# Fitting a nanobody to a ribosomal subunit interface protein

The surface covered by the nanobody was a stretch of β-strands and adjoining loops on a ribosomal subunit interface protein from the Parcubacteria group. It mixed hydrophobic side chains with acidic and basic ones. Nothing was measured in the laboratory: all structures and binding effects were predicted by computation.

Target sequence: MRVVLKQKNLAFTPAIREYADKKLVTPVRRIVGRGAADELVILEIEIARTTTHQRKGLVYYAEANVSWGKKLIRVEAQDQDIYAAIDALKDELEGRLKSLKEKSVSLNRKRARNAKQIIRQKM

Starting nanobody: QVQLQESGGGLVQAGGSLRLSCKASGILLSSLKTTWYRQAPGKERELVALIAIFGTTGTVDSVKGRFTISRDNVQNTVYLEMNNLKPEDTAVYYCNAINGYDGREYWGQGTQVTVSS

A model of the two together, with the target as the first chain:
């Protein structure tokens, strides 16, 4: 899995990097890491402070994009606290990744049944 | 109206090089995940390379070190640079783009790449 962390208008600290690694990178790697060696996985994380949201008190923005082969998940959150924004990303991202993994397993079983049915029909 | 148009395919000798282009109109590739697929005769379509939303790239192991995907946001074009081509790379190459917010998917019509031994 390739991981890219981007920042915009925010002083990147080792603490924020370590938190994003613990809350986003490690859980994503755990969920997707059972895939085939040829399956491409890219995790992109952006952490930003937005000047537009200062008037509303939501000054921190976080985004995570998971490209998992032909699938794409994009999640984002805003908060007054960057660590809280990352927590919100984690919760949504894990749910969507687990749902995609379950759909992939179900589809593979359906394809296997269809292949067996085709072989039997030709025999 | 959204269109993806592949170009740059053709006939090349083994060991040769080609650069495929996927030019978009009606949509900005800079906000999408763009993927190159290929399909050889009698085989299923397979993923070859992708460029993610922030521009992060990846290639499958079978083409790693030989193929490079890139994006030019000014030209609204994604490229697949293919080097040290082998006969097993012979296929129709398709450009695909996916919007991460609504799941809309776009396909080009494909470009033929033929590698002679």
């Amino acid at each position: 899995m390739r991981v890219v962390l981007k920042q915009k208008n925010l002083a990147f600290t080792p603490a924020i990097r370590e938190y994003a690694d613990k809350k986003l990178v490690t859980p994503v790697r755990r969920i997707v890491g059972r895939g085939a060696a040829d399956e491409l996985v890219i995790l992109e994380i952006e952490i930003a402070r937005t000047t537009t949201h200062q008037r509303k008190g939501l000054v921190y923005y976080a985004e995570a994009n998971v490209s998992w082969g032909k699938k794409l998940i994009r999640v984002e959150a805003q908060d007054q606290d960057i660590y809280a924004a990352i927590d919100a990303l984690k919760d949504e991202l894990e749910g969507r990744l687990k749902s995609l993994k379950e759909k992939s397993v179900s589809l593979n079983r359906k394809r296997a049944r269809n292949a067996k049915q085709i072989i039997r029909q030709k025999m | 109206q959204v269109q993806l148009q592949e170009s740059g395919g053709g006939l090349v000798q083994a060991g040769g090089s080609l650069r495929l282009s996927c030019k978009a109109s009606g949509i900005l590739l800079s906000s999408l995940k763009t993927t190159w697929y290929r399909q050889a005769p009698g085989k299923e379509r397979e993923l070859v390379a992708l460029i993610a939303i922030f521009g992060t790239t990846g290639t499958v192991d079978s083409v790693k070190g030989r193929f490079t995907i890139s994006r030019d946001n000014v030209q609204n074009t994604v490229y697949l640079e293919m080097n040290n081509l082998k006969p097993e790379d012979t296929a129709v190459y398709y450009c695909n783009a996916i919007n991460g917010y609504d799941g809309r998917e776009y396909w080009g019509q494909g470009t033929q790449v033929t590698v002679s031994s």

Residues were numbered sequentially along each chain, not by an antibody scheme. Of the nanobody's three binding loops, CDR2 lay across the strands around target Glu44, CDR1 reached the turn at target Gly69, and CDR3 met target Leu72 and Arg74. Each design was made from the best so far, called the parent sequence, and compared with it.

## CDR2 on the strands

The first swap, T56W, replaced a CDR2 threonine that rested against target Arg2, Val4 and Ile42 and hydrogen-bonded to Glu44 through both side chain and backbone. The design ranked far worse, and no reliable bound arrangement emerged. Tryptophan lacked the hydroxyl and was probably too bulky for the site.

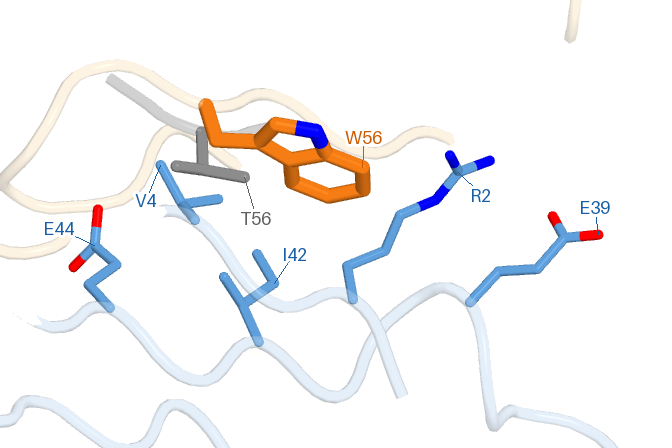
T56W near target Arg2, Val4, Ile42 and Glu44, with the old side chain in gray, the new one in orange and target residues in blue. Only one of the repeated predictions is pictured each time, with dashes for its possible hydrogen bonds; the text counts only contacts that most of the models share.

I53K altered a CDR2 isoleucine that touched target Leu72 and Arg74 while its backbone bonded to Glu44. This design was expected to be a weaker binder. The lysine formed a salt bridge with target Glu63 but gave up the old interactions and lay near the positive Arg74. Binder Tyr101 also lost its hydrogen bond to target Glu76. Repulsion and lost packing plausibly outweighed the new ion pair.

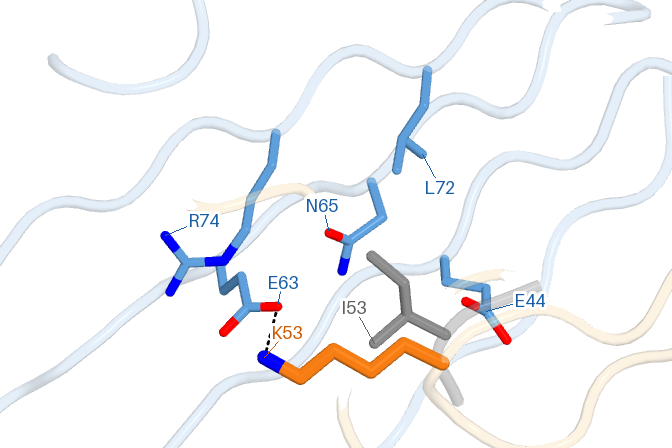
I53K among target Glu44, Glu63, Leu72 and Arg74.

I53V shortened the same isoleucine, beside target Leu72 and Arg74, by one carbon. The modelled interface improved, and the design became the parent sequence. Valine kept the backbone bond to target Glu44 and the contact with Leu72, and touched Asn65 instead of Arg74. A compact hydrophobic group apparently fitted better. The bond from binder Tyr101 to target Glu76 vanished here too, suggesting that it was dispensable.

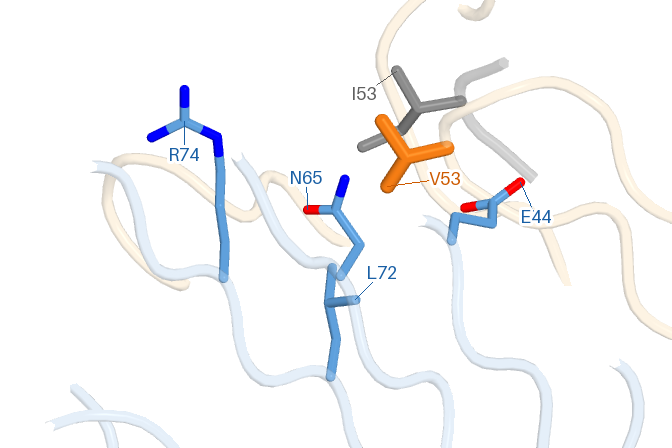
I53V with target Glu44, Asn65, Leu72 and Arg74.

## The flanking contacts of CDR3 and CDR1

The next design combined T57E, Y101D and R104V. Binder Thr57 bonded through its backbone to target Arg2, Tyr101 in CDR3 leaned on and hydrogen-bonded to target Arg74, and binder Arg104 had no lasting partner. The design ranked about the same and was not kept. The new Glu57 preserved the backbone bond, and Val104 stayed unengaged. Asp101 formed a salt bridge with target Arg74 but approached the negative Glu76, so attraction and repulsion may have cancelled.

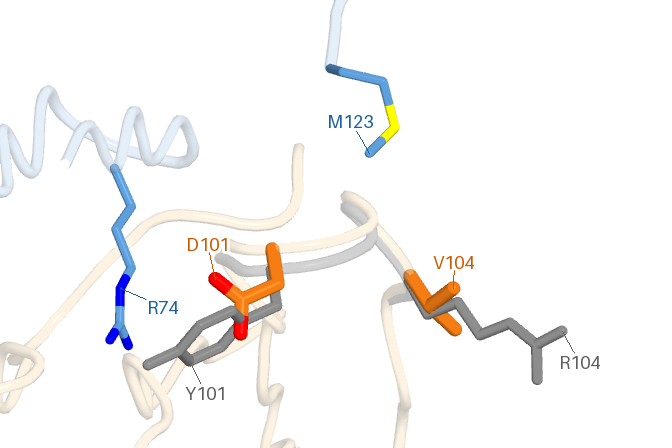
Y101D and R104V, with target Arg74 and Met123.

K33S shortened a CDR1 lysine that lay along target Ser67 and Leu72 and hydrogen-bonded to the backbone of Gly69 and Lys71. The swap was predicted to be severely damaging. Serine retained only the Leu72 contact, and new backbone bonds from binder Ser31 to target Arg74, and from binder Gly100 to target Arg74 and Arg96, did not compensate. Lysine's length was probably needed to carry its amino group to the carbonyl oxygens of the turn.

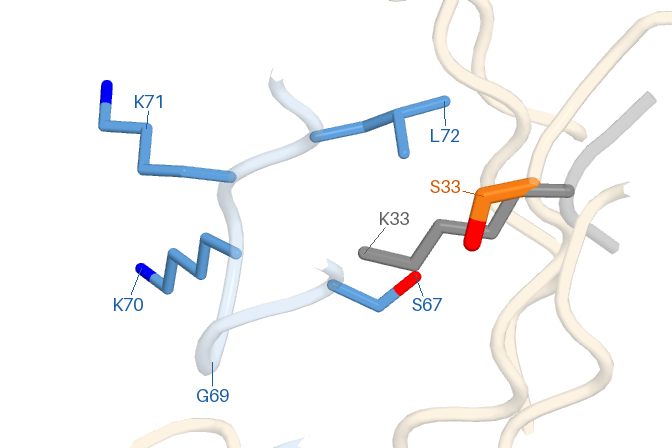
K33S beside target Ser67, Gly69, Lys71 and Leu72.

## Along the length of CDR2

G55F, T56P and R104F were introduced together. Binder Gly55 only grazed target Glu44, Thr56 hydrogen-bonded to it, and Arg104 made no persistent contact. The calculation strongly disfavored the design and could not place it on the target with confidence. Proline, with neither a hydroxyl nor a backbone NH, was a likely cause, although the phenylalanines could have contributed.

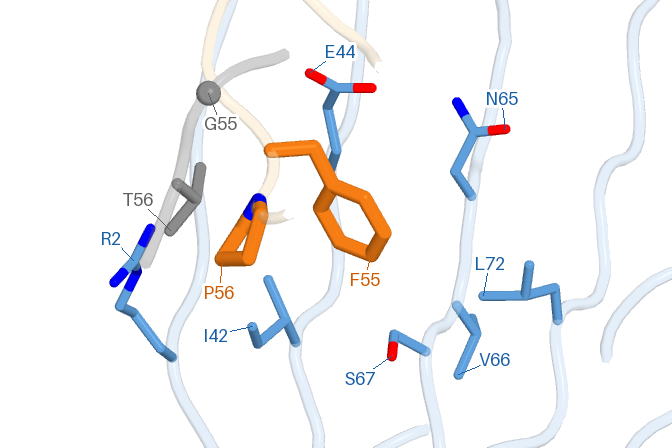
G55F and T56P, with target Arg2, Ile42, Glu44 and Asn65.

Another design carried L50S, T59F and G103V. Binder Leu50 covered target Leu40 and Ile42, Thr59 brushed target Leu40, and Gly103 in CDR3 had no regular partner. It ranked far worse, with no dependable model of the complex. Removing leucine from a hydrophobic patch offered one explanation, but the swaps were not separated.

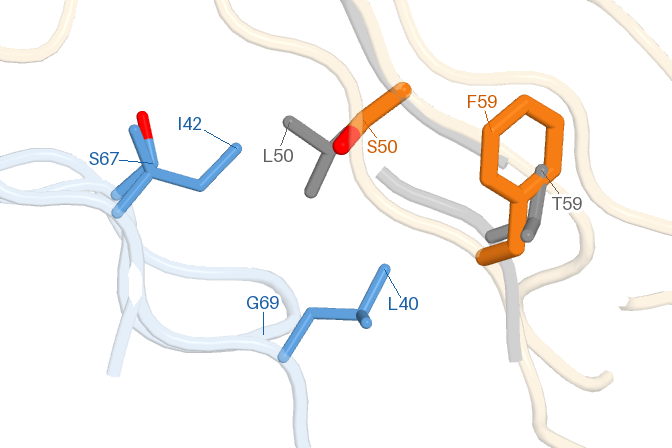
L50S and T59F laid onto the parent's pose, with target Leu40, Ile42, Ser67 and Gly69.

A52V, F54G and G103S came next. Binder Ala52 touched target Ile42, while Phe54 spread over target Lys6, Glu44, Ile45, Glu46 and Glu63 and made a backbone bond to Glu44; binder Gly103 was unengaged. The design was expected to be a much weaker binder, and its placement was uncertain. Glycine removed a broad aromatic surface and probably loosened the loop, though the other swaps might have shared the blame.

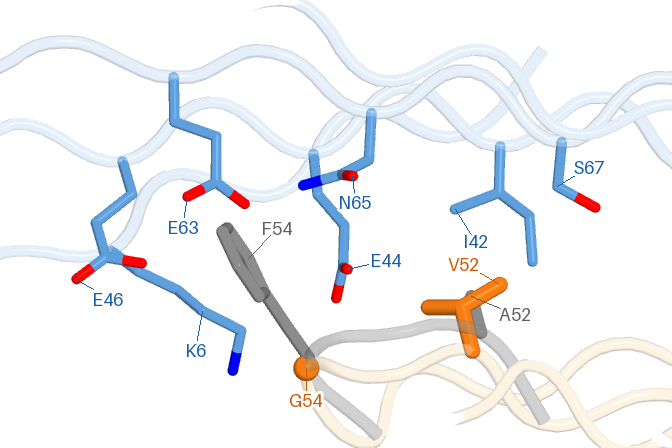
F54G and A52V, with target Lys6, Ile42, Glu44, Glu46 and Glu63.

V53I, T57Q and G58I all fell within CDR2. The valine touched target Asn65 and Leu72, the threonine's backbone bonded to Arg2, and the glycine skimmed Arg2, Leu40 and Ile42. The modelled interface deteriorated. Binder Ile53 returned to target Arg74, Gln57 kept the backbone bond, and Ile58 pressed against the residues that glycine had skimmed.

The nanobody also shifted. It gained hydrogen bonds to target Ser67, Arg74 and Glu76, but its Tyr37, Leu47 and Leu50 lost contact with target Lys70, Gly69 and Leu40, respectively. Restoring isoleucine at position 53 probably explained part of the decline, and bulk at 58 may have caused the shift.

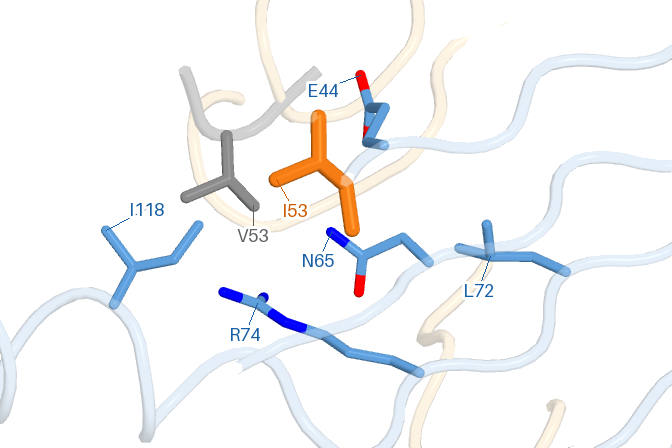
V53I with target Glu44, Asn65, Leu72 and Arg74.

## CDR1 and the patches around target Leu72 and Ile42

L32S changed a CDR1 leucine that had no stable contact with the target. The swap was predicted to be advantageous and joined I53V in the parent sequence. Serine did not engage the target either. Elsewhere, binder Ile98 gained contact with target Lys71, while framework residues Leu47 and Val60 drew away from target Gly69 and Leu40, respectively. These changes did not clearly explain the gain; an effect on loop shape was possible.

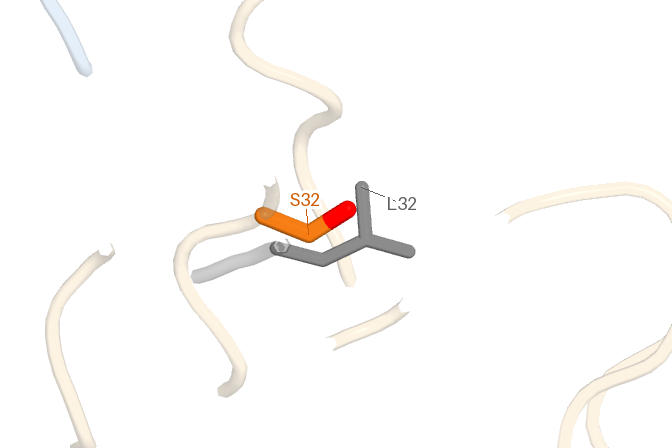
L32S, with no target residue near enough to be drawn.

V53R replaced the valine lying against target Asn65 and Leu72. The design ranked far worse. Arginine kept that packing and the backbone bond to target Glu44, and added a salt bridge with Glu63 and a hydrogen bond to Asn65. However, it sat close to target Arg74, which lost its hydrogen bond to binder Tyr101. As with lysine, a long, positive side chain beside Arg74 seemed to cost more than its new bonds returned.

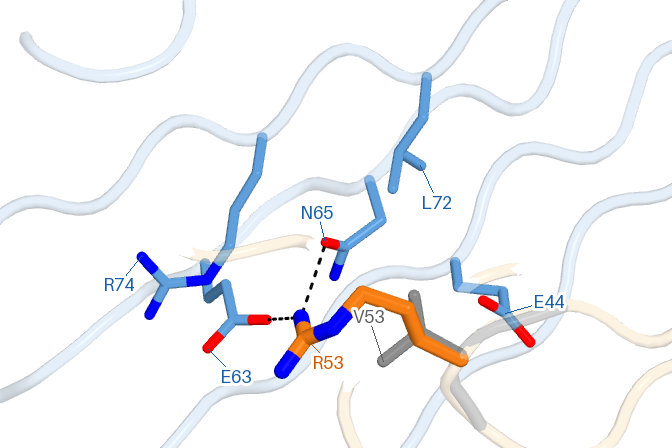
V53R with the parent laid onto the new pose, showing target Glu44, Glu63, Asn65, Leu72 and Arg74.

K33F, G58D and I98F involved all three loops. Binder Lys33 bonded to the target's turn, Gly58 lightly met target Leu40 and Ile42, and Ile98 rested on target Lys71 and Leu72. The combination was heavily disfavored by the calculation and gave no trustworthy complex. Loss of the lysine was a reasonable suspect after K33S, although an aspartate beside hydrophobic residues could also have hurt.

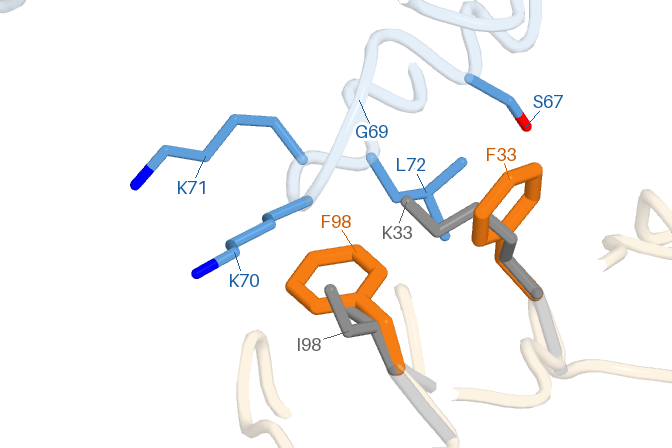
K33F and I98F laid onto the parent's pose, with target Ser67, Gly69, Lys71 and Leu72.

L50Y put an aromatic ring in place of the leucine over target Leu40 and Ile42. The design was expected to be a weaker binder. Tyrosine kept this packing and hydrogen-bonded to target Arg2. Binder Lys33 gained a bond to target Ser67 but lost its hold on Lys71 and Leu72, and target Lys70 met binder Ile98 instead of Tyr37. The larger ring may have disturbed the neighboring fit at the turn.

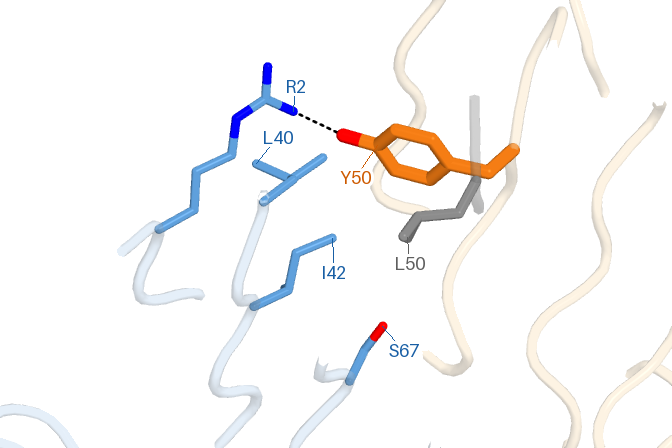
L50Y with target Arg2, Leu40, Ile42 and Ser67.

A52M, I98F and Y101V were then combined. Binder Ala52 touched target Ile42 and Glu44, Ile98 lay on target Lys71 and Leu72, and Tyr101 packed against and hydrogen-bonded to target Arg74. The calculation favored this design, and all three swaps entered the parent sequence.

Methionine kept alanine's contacts and extended to target Asn65, Ser67 and Leu72. Phenylalanine had the same partners as isoleucine, while valine scarcely reached target Arg74. Binder Lys33 exchanged packing for a hydrogen bond at target Ser67, and binder Tyr37 and Leu50 lost contact with target Lys70 and Ile42, respectively. The flexible methionine plausibly filled spare room over the strands, but no design isolated its contribution.

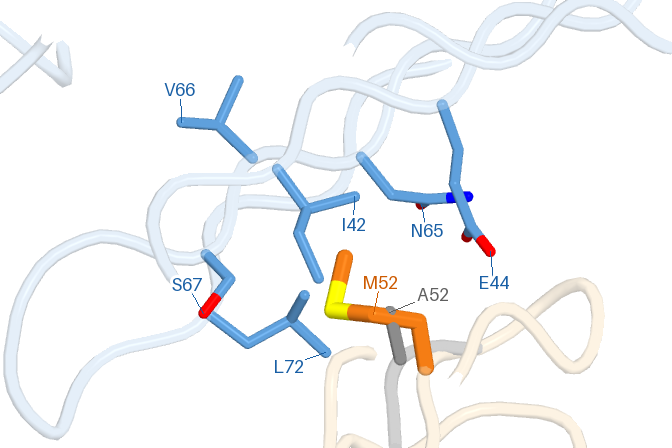
A52M with target Ile42, Glu44, Asn65, Ser67 and Leu72.

## The binding loops near target Glu44 and Arg74

G55H added a side chain to the CDR2 glycine that grazed target Glu44. It was predicted to be tolerated, ranking about level with the parent sequence, and was not carried forward. Histidine likewise hardly reached Glu44, while binder Val53 and Phe54 lost contact with target Leu72 and Ile45, respectively. The ring probably pointed away from the interface.

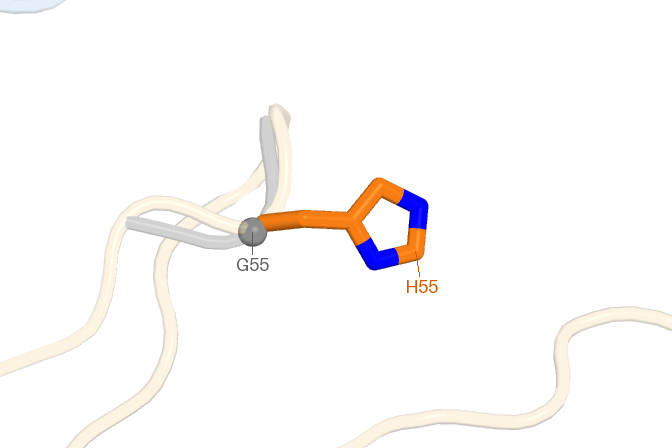
G55H, with no target residue close enough to appear.

F54W enlarged the ring that covered target Lys6, Glu44, Ile45, Glu46 and Glu63. The modelled interface deteriorated sharply, leaving no convincing bound arrangement. Since this swap was made alone, it suggested that the site required phenylalanine's size and shape, and that aromatic character was not enough.

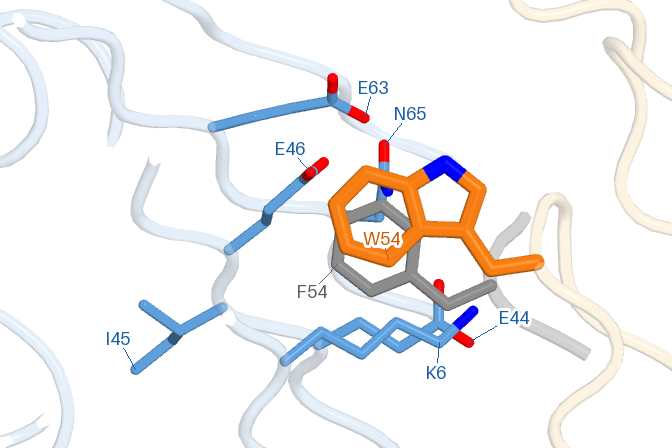
F54W with target Lys6, Glu44, Ile45, Glu46 and Glu63.

S31Y, K33F and F54H changed a CDR1 serine that brushed target Leu72 and Arg74, the lysine bonded to the turn, and the phenylalanine on the strands. The design ranked far worse, and the nanobody was modelled in a different position. Its Tyr31 met target Ile31, Val32, Trp68, Lys101 and Asn108, its Phe33 lay on target Arg111, Ala112 and Ala115, and its His54 had no lasting partner. Losing both the lysine and the phenylalanine probably left too little to hold the original site.

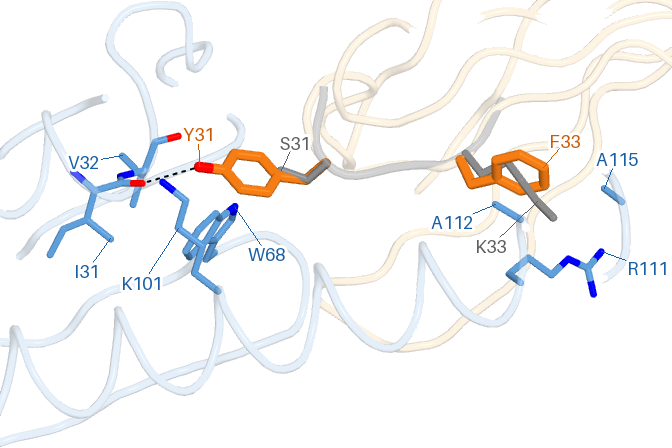
K33F and S31Y with the parent laid onto the new pose, showing target Ile31, Val32, Trp68, Arg111 and Ala115.

G100A added a methyl group to a CDR3 glycine in glancing contact with target Leu72 and Arg74. The swap was predicted to be highly damaging. Alanine packed against both residues, so the contacts did not explain the result. The loop may have needed a backbone conformation that glycine adopts more easily.

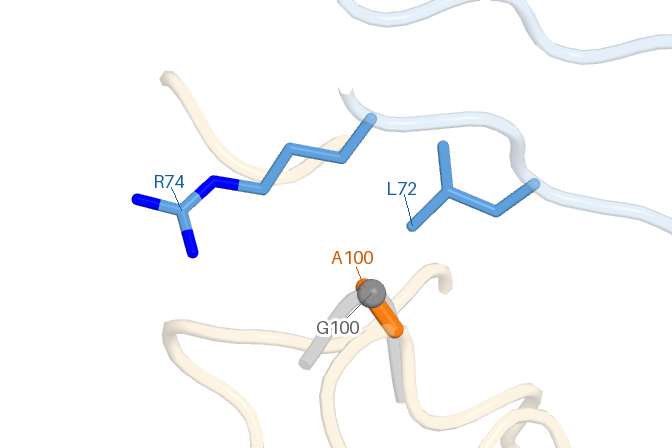
G100A beside target Leu72 and Arg74.

## The interface as a whole

The best design carried L32S, A52M, I53V, I98F and Y101V. It ranked far better than the starting nanobody, and its interface was predicted with confidence.

Final sequence: QVQLQESGGGLVQAGGSLRLSCKASGILLSSSKTTWYRQAPGKERELVALIMVFGTTGTVDSVKGRFTISRDNVQNTVYLEMNNLKPEDTAVYYCNAFNGVDGREYWGQGTQVTVSS

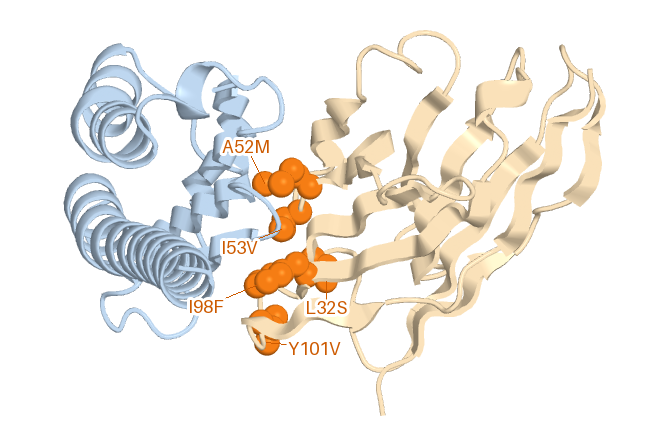
The final complex, with the target in pale blue, the nanobody in pale orange and side chains that differ from the start as orange spheres.

The predictions favored a binder that held the strands around target Glu44 with CDR2 and the adjacent turn with CDR1. On the binder, this meant a small hydroxyl-bearing Thr56, a closely fitted aromatic Phe54 and a long Lys33 able to bond to the target backbone. Around them, the preferred side chains were hydrophobic: compact valine at 53, leucine at 50, and methionine at 52 with phenylalanine at 98, the last two supported only as a set with Val101. Serine was favored over leucine at 32 and glycine over alanine at 100, for reasons the contacts left open. Position 57 bonded through its backbone and, like 55 and 101, appeared to allow some variety.

The calculations argued against positive charge at binder position 53, larger aromatic side chains at 50, 54 or 56, and removal of Lys33. On this surface, a new salt bridge or hydrogen bond was not enough to improve predicted binding when it brought like charges together or disturbed the existing fit.